The target is a putative toxin-antitoxin system toxin component of the PIN family, from bacteria.

Target sequence: MKVVIDTNVIISAALGSQTCSEVILIAIKNAQIIEPNIVSVELSRFCEKLERKQQSDDKIKKIKNFFAVFLSFCVLKNPKKILNLSTDKPDNLFLSLSLEENAVYVTGDKNALAFAKENKIKATSPVDFMKKNN

Starting minibinder sequence: QRRTRPERQARVYRIAARRRGREVSEEEAQRLFEGASVDEKVYVFFDVLADIMGPERAQRTLSRANRAARRSQ

Modelled complex:
Amino acid sequence: MKVVIDTNVIISAALGSQTCSEVILIAIKNAQIIEPNIVSVELSRFCEKLERKQQSDDKIKKIKNFFAVFLSFCVLKNPKKILNLSTDKPDNLFLSLSLEENAVYVTGDKNALAFAKENKIKATSPVDFMKKNN
Amino acid sequence: QRRTRPERQARVYRIAARRRGREVSEEEAQRLFEGASVDEKVYVFFDVLADIMGPERAQRTLSRANRAARRSQ
């Protein structure tokens, strides 16, 4: 099984979401995790935001370690063809990669879920991912 | 700025070894990752998850994920 995980699911897990962390754990055990290269940029931007807001250095280090471990399990690749499915360009990279790899796109974004369904891209929410892995 | 997957994996195993009071070379860290089972890799992720949410919540999360993963196999 192949999965592409939305950046916001990864961030939510790093902020303590149990459901998003369960999704990542299942993916590590049972799937190949594939991510567009922009995921690492988006995770770094989030860490920079925490630094600007003067969050504790210890908290930021724990989140950076979480991201580093997550990325160590990923195959990082960009889609060869980028579809114009969403007005948000980063969403188009994730959706295009998911289609190319025949992967399940895991996202809580209702607009992205709707776009995936309309374009026959396999997609699910973190909650529904947990239900469908019975 | 783009590390290869083996380089990312080696860095992670150096972090995990350091948390256990060991300093390892990049080459040793790569060997540890390449020889690691899926379950051993999951425990590396568990370490950073426990830092985020505390060990009790991390253990419940791991237990729930393990049950779900067995059902999907």
């Amino acid at each position: 099984m192949k999965v592409v995980i939305d950046t916001n699911v990864i961030i939510s897990a790093a902020l303590g979401s149990q459901t998003c962390s369960e999704v990542i754990l299942i993916a590590i055990k049972n799937a190949q995790i594939i991510e567009p290269n922009i995921v690492s940029v988006e995770l770094s931007r989030f860490c920079e935001k925490l630094e600007r807001k003067q969050q504790s250095d210890d908290k930021i280090k724990k989140i950076k370690n979480f991201f580093a471990v997550f990325l160590s399990f990923c195959v990082l690749k960009n889609p060869k063809k980028i579809l114009n499915l969403s007005t948000d360009k980063p969403d188009n990279l994730f959706l295009s990669l998911s289609l190319e790899e025949n992967a399940v796109y895991v996202t809580g974004d209702k607009n992205a879920l709707a776009f995936a369904k309309e374009n026959k891209i396999k997609a699910t929410s973190p909650v529904d991912f947990m239900k469908k892995n019975n | 700025q783009r590390r290869t997957r083996p380089e990312r994996q080696a860095r992670v195993y150096r972090i995990a070894a350091r948390r256990r009071g060991r300093e390892v070379s990049e080459e040793e860290a790569q060997r540890l990752f390449e020889g690691a089972s899926v379950d051993e890799k999951v425990y590396v992720f568990f370490d950073v998850l426990a830092d985020i949410m505390g060990p009790e919540r991390a253990q419940r999360t791991l237990s729930r994920a393990n049950r779900a993963a067995r059902r999907s196999q």

All structures and changes in binding described here are computed predictions, not observations.

The first candidate combines R8K and T61I, and its predicted binding is about equal to that of the starting design, which remains the baseline. In helix 1, Arg8 hydrogen-bonds to the backbone of target Leu71 and Cys74, whereas lysine finds no lasting partner. In helix 4, Ile61 meets target Gln18, Ser21 and Glu22 just as threonine does. Either the arginine's bonds are dispensable or the two mutations offset each other.

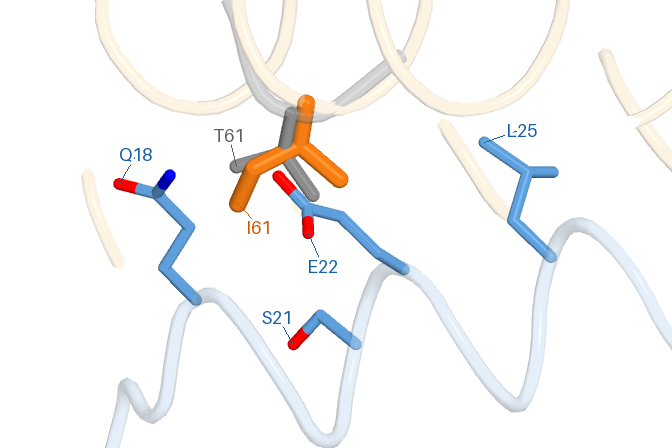
T61I beside target Gln18, Ser21, Glu22 and Leu25, with the old side chain gray, the new one orange and target residues blue. These views use one predicted model apiece and draw its polar contacts as dashes; some don't hold up in repeat predictions, and the text doesn't count them.

With F45Y and I52L, both in helix 3, predicted binding weakens. Phe45 lies against a hydrophobic patch formed by target Ile24, Leu25, Ile28, Phe66 and Val69. Tyrosine adds a hydrogen bond to the backbone of target Ser21 but loses Val69, while Leu52 keeps the partners of Ile52. The new bond does not make the pair an improvement, and both mutations are dropped.

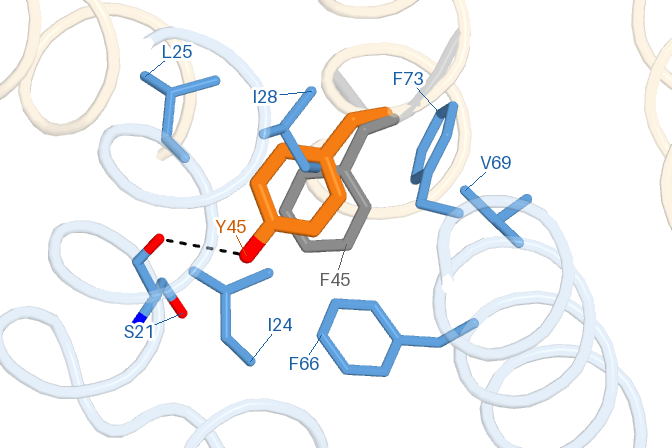
F45Y among target Ser21, Ile24, Leu25, Ile28, Phe66, Val69 and Phe73.

With I15M and V38L, computed binding comes out stronger than for the baseline. In helix 1, Ile15 only grazes target Asn65, but the longer methionine settles against it. In helix 3, Leu38 takes over valine's contact with target Lys29. Binder Arg5 also gains a hydrogen bond to the backbone of target Phe73. Extra reach may help at either position, and both mutations enter the baseline.

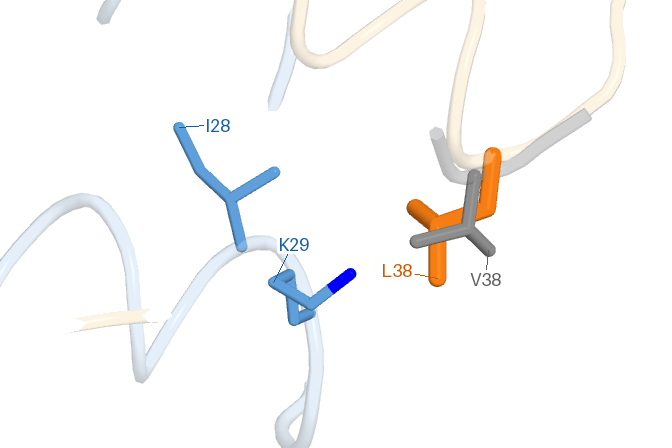
V38L next to target Ile28 and Lys29.

The predicted effect of V48L is strongly unfavorable for binding. From helix 3, Val48 contacts target Asn65, Phe66 and Val69. Leucine loses Phe66, and binder Ile52, one turn along, loses target Lys62 and Ile63. The site appears to fit valine closely, so that even one extra carbon disturbs the neighboring packing. Valine stays.

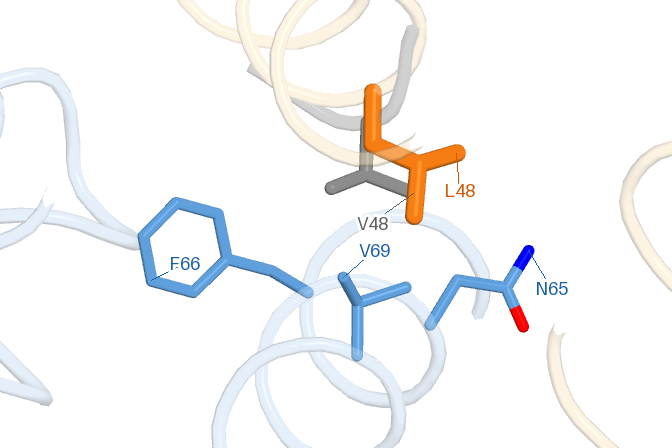
V48L facing target Asn65, Phe66 and Val69.

For L38I, the modelled interface is likely as good as that of the baseline. Both isomers rest against target Lys29, whose side chain offers a nonpolar stretch below its charged tip. This contact seems indifferent to where the binder's side chain branches, and leucine is retained.

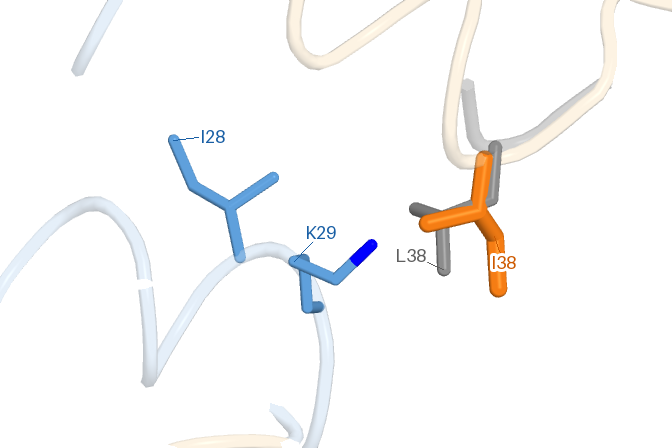
L38I alongside target Ile28 and Lys29.

With D51E and M53F in helix 3, predicted binding weakens sharply. Glu51 keeps the aspartate's contact with target Lys62. Met53 lies against target Gly16, but phenylalanine turns instead to target Ser21, Leu25 and Phe66. Binder residues 38, 42 and 45 gain contact with target Phe73, while Val44 loses target Val69 and Arg5 loses its hydrogen bond. The ring may shift the helix, although the two mutations cannot be separated. Neither is kept.

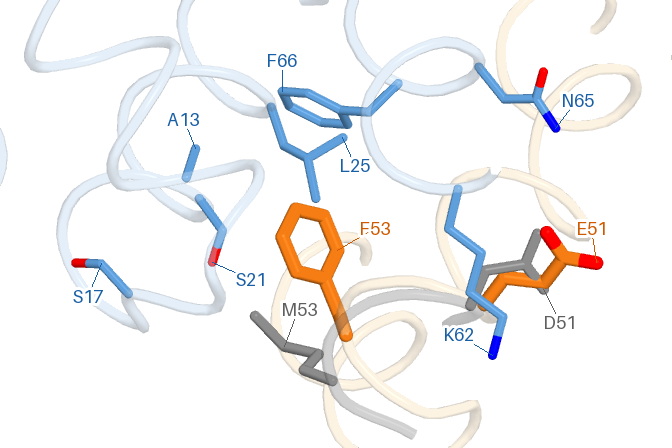
M53F and D51E with target Ala13, Ser17, Ser21, Leu25, Lys62, Asn65 and Phe66.

With V44F and I52L, computed binding comes out weaker than for the baseline. Val44, in helix 3, sits against target Val69, which the much larger phenylalanine hardly reaches. A bigger side chain does not necessarily make more contact. Leu52 again keeps its partners, and the Arg5 hydrogen bond disappears. Either mutation could be responsible, and the baseline stands.

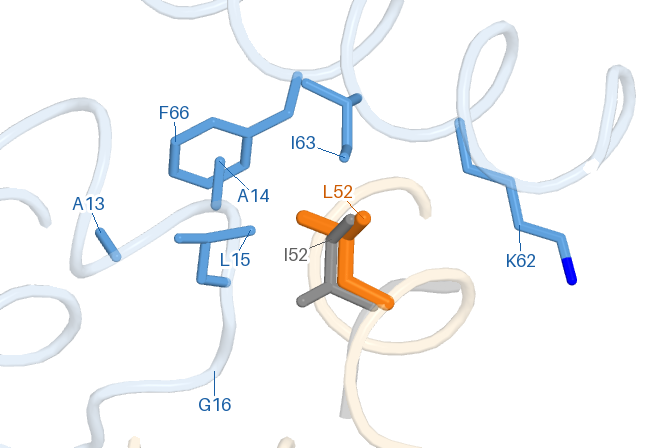
I52L near target Ala13, Ala14, Leu15, Gly16, Lys62, Ile63 and Phe66.

The helix 4 pair R57F and A68I has a strongly unfavorable predicted effect. Phe57 trades arginine's hydrogen bond to the backbone of target Gly16 for contact with Gly16 and Gln18. Ile68 keeps alanine's contact with target Ile26 and also meets Asn133 and Asn134. However, binder Ala69 loses its backbone hydrogen bond to target Asn30, and binder Ile52 loses target Ala14. Added bulk at one or both positions may unseat the helix, and the candidate is discarded.

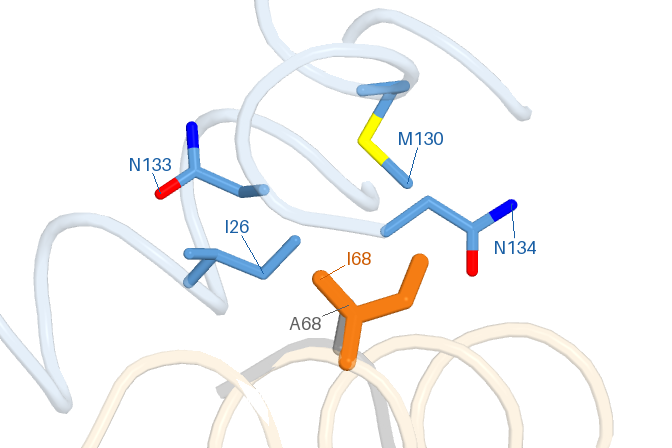
A68I beside target Ile26, Met130, Asn133 and Asn134.

For L38D with K41L, the modelled interface is likely worse than that of the baseline. An aspartate near target Lys29 might seem to offer a salt bridge, but Asp38 forms none and largely gives up leucine's contact. Leu41, also in helix 3, meets target Phe73 as lysine does. The loss of nonpolar contact at position 38 is a plausible cause, and the pair is dropped.

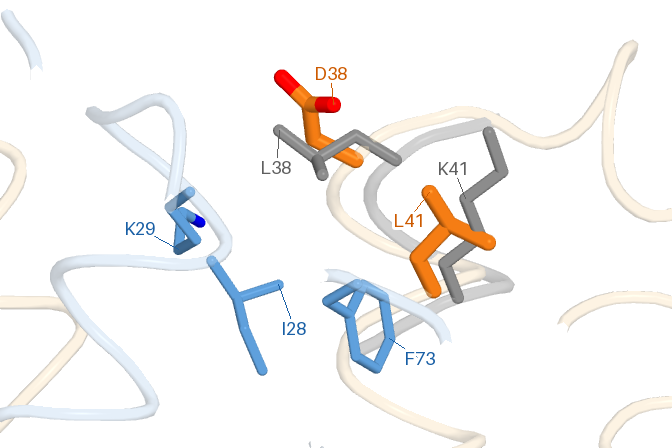
L38D and K41L with target Ile28, Lys29 and Phe73.

With K41L and M53Q, predicted binding holds steady. Leu41 again lies against target Phe73, and Gln53 replaces methionine's contact with target Gly16 by a hydrogen bond to target Ser21. Since K41L is tolerated here, suspicion for the previous candidate falls more heavily on Asp38. The new bond brings no net gain, so the baseline is unchanged.

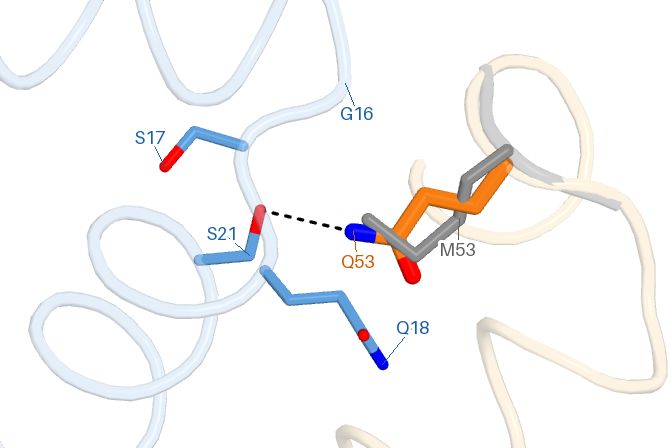
M53Q near target Gly16, Ser17, Gln18 and Ser21.

With I52L alone, computed binding comes out weaker than for the baseline. Both side chains touch target Ala14, Lys62, Ile63 and Phe66, so the contacts do not explain the loss; isoleucine's branch near the backbone may simply fit better. Ile52 stays. This mutation could also account for the weaker predictions when it accompanies F45Y or V44F, so neither of those can be judged on its own.

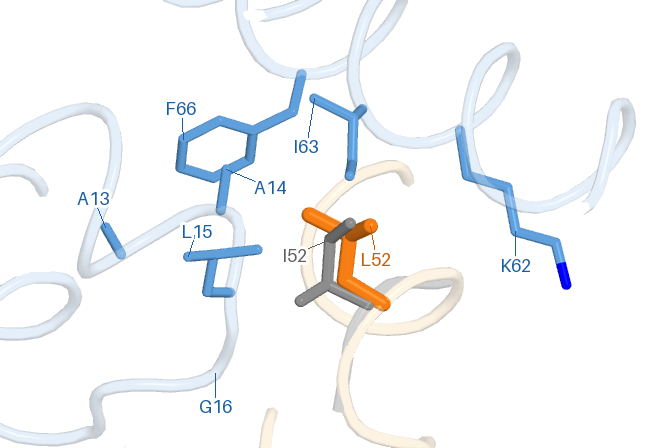
I52L among target Ala13, Ala14, Leu15, Gly16, Lys62, Ile63 and Phe66.

The predicted effect of R71S is neutral for binding. Near the end of helix 4, both arginine and serine only brush target Asn133. A residue at the rim of the interface can apparently lose its length and charge at little cost. The baseline keeps arginine.

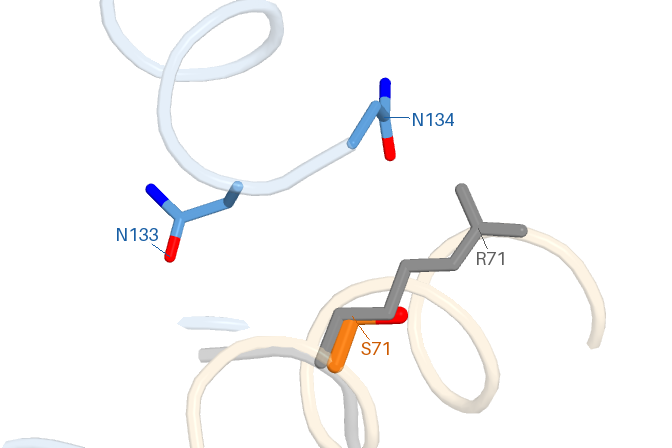
R71S next to target Asn133 and Asn134.

For I52H with T61S, the modelled interface is likely far worse than that of the baseline. The binder cannot be placed reliably, so the new contacts are unknown. Histidine puts a polar ring where Ile52 meets largely nonpolar surface, and serine removes a methyl group from beside target Gln18, Ser21 and Glu22. The sensitivity of position 52 makes histidine the likelier cause, but this is uncertain. Both are rejected.

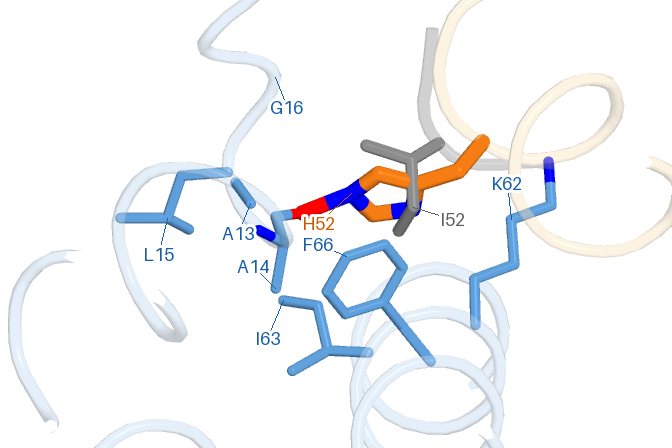
I52H with target Ala13, Ala14, Leu15, Gly16, Lys62, Ile63 and Phe66.

With R8F, predicted binding weakens. Phenylalanine cannot donate arginine's hydrogen bonds to the backbone of target Leu71 and Cys74, and it contacts target Ala68 instead. Binder Arg5 and Gln9 also lose their bonds to the backbone of target Phe73 and Ser72. Because the candidate with lysine tolerates losing the Arg8 bonds, this wider disruption of helix 1 is the better explanation. Arg8 is retained.

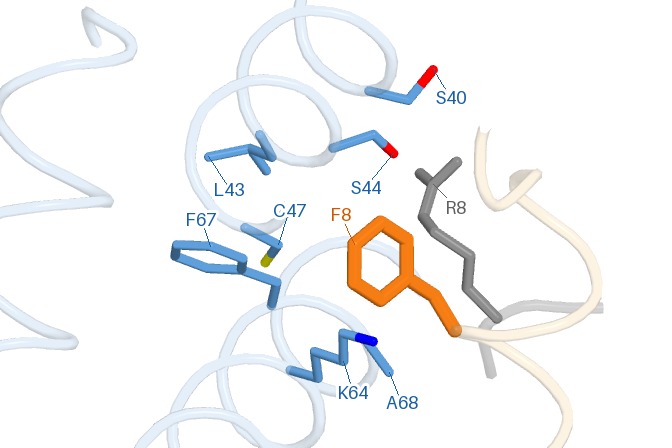
R8F, with the old binder laid onto the new pose, near target Ser40, Leu43, Ser44, Cys47, Lys64, Phe67 and Ala68.

With V44I, computed binding comes out stronger than for the baseline. The partner is still target Val69, and no new contact explains the gain. Isoleucine keeps valine's branching and adds one carbon, which may fill the space against Val69 more snugly, whereas the phenylalanine ring scarcely engages it. V44I joins the baseline.

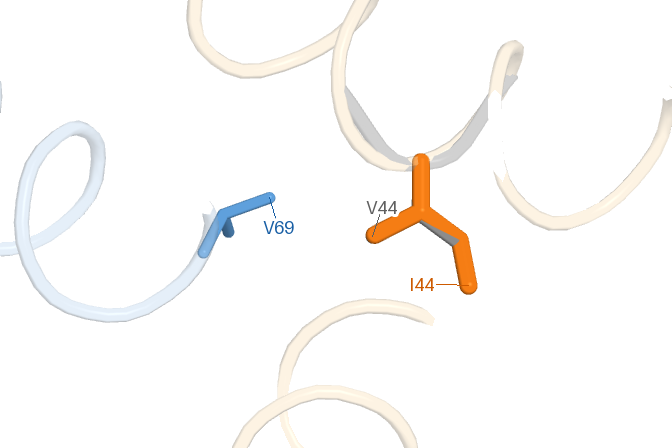
V44I against target Val69.

The predicted effect of M53S is neutral for binding. Serine gives up methionine's contact with target Gly16 and makes no persistent contact of its own. Together with the glutamine candidate, this suggests that position 53 contributes little, even though a large ring there may be disruptive. Methionine stays.

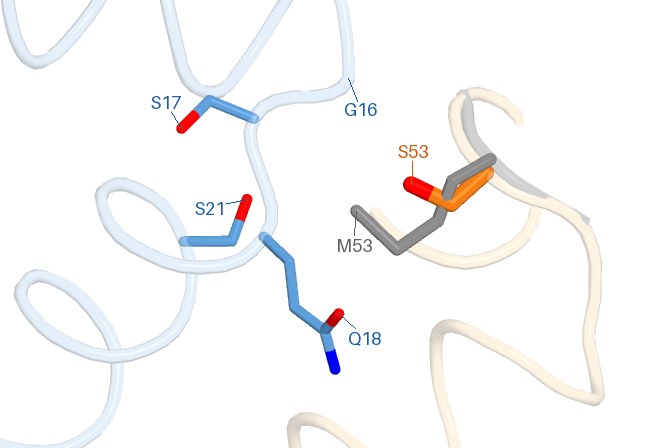
M53S beside target Gly16, Ser17, Gln18 and Ser21.

For R57L, the modelled interface is likely equal to that of the baseline, which is kept. Leucine loses the hydrogen bond to the backbone of target Gly16 and only skims target Gln18. That bond therefore seems dispensable, and the large predicted loss with R57F and A68I more likely reflects added bulk than the missing arginine.

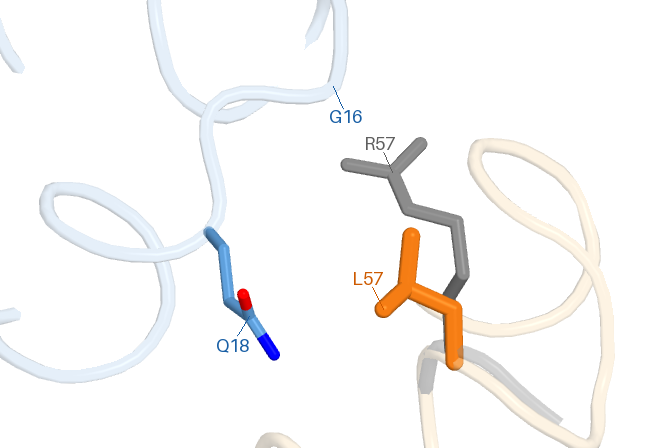
R57L near target Gly16 and Gln18.

With R3L and F45V, predicted binding improves. Position 3, in the binder's opening loop, makes no lasting target contact with either side chain. Val45 gives up target Ile24 and Phe66, keeps Leu25, Ile28 and Val69, and gains Phe73, while binder Ile52 loses target Lys62 and Ile63. The smaller residue may let helix 3 seat differently on the hydrophobic patch, although an indirect effect of Leu3 cannot be excluded. Both mutations enter the baseline.

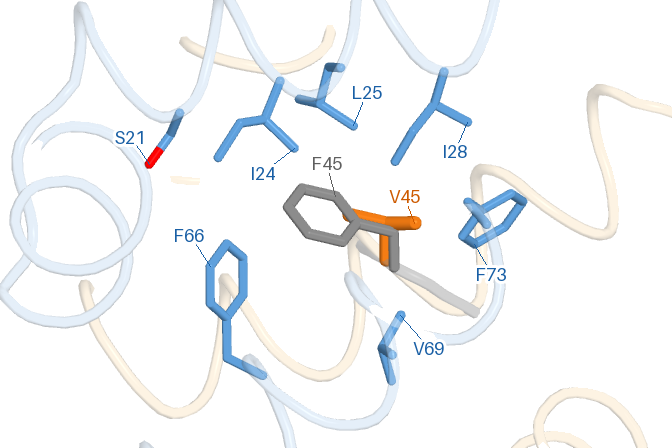
F45V among target Ser21, Ile24, Leu25, Ile28, Phe66, Val69 and Phe73.

With R5S and I44Q, computed binding comes out much weaker than for the baseline. Ser5, in helix 1, loses arginine's hydrogen bond to the backbone of target Phe73. Gln44 puts a polar amide in place of a hydrocarbon and nearly loses touch with target Val69. This fits a preference for a compact nonpolar residue at position 44, but either loss could contribute. Neither mutation is kept.

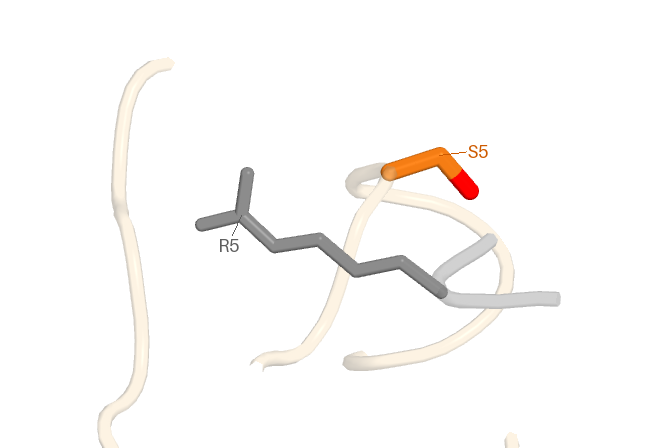
R5S, with the old binder laid onto the new pose and no target residue close enough to be drawn.

The best design overall carries R3L, I15M, V38L, V44I and F45V. Its predicted binding is far better than that of the starting design, and its interface is modelled with confidence.

Final sequence: QRLTRPERQARVYRMAARRRGREVSEEEAQRLFEGASLDEKVYIVFDVLADIMGPERAQRTLSRANRAARRSQ

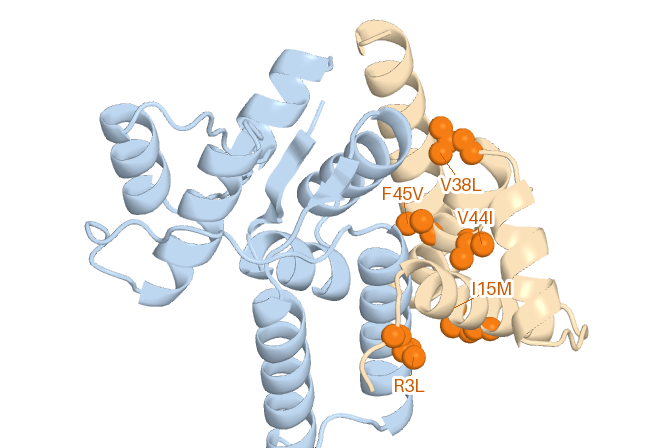
The whole final complex, with the target pale blue, the binder pale orange and side chains that differ from the start as orange spheres.

Against this target, the predictions favor closely fitted aliphatic side chains along binder helix 3, facing target Ala14, Leu25, Ile28, Phe66, Val69 and Phe73. The clearest preferences are isoleucine at 44, valine at 48 and isoleucine at 52. Valine at 45 and methionine at 15, the latter reaching target Asn65, are each supported as part of a pair. Position 38 suits leucine or isoleucine against target Lys29, with binder Asp39 supplying the salt bridge.

Around this core, the favored design keeps Arg5, Arg8 and Gln9 bonded to the backbone of target residues 71 to 74, and lays helix 4 along target Glu22, Leu25 and Ile26. Binder positions 41, 53, 57 and 71 are more forgiving. The predictions argue against leucine at 48 or 52 and phenylalanine at 8. With less certainty, because the mutations come in pairs, they also disfavor polar residues at 38, 44 and 52, and bulky replacements at 53, 57 and 68. Overall, they reward a good fit in the core more than added size or additional hydrogen bonds.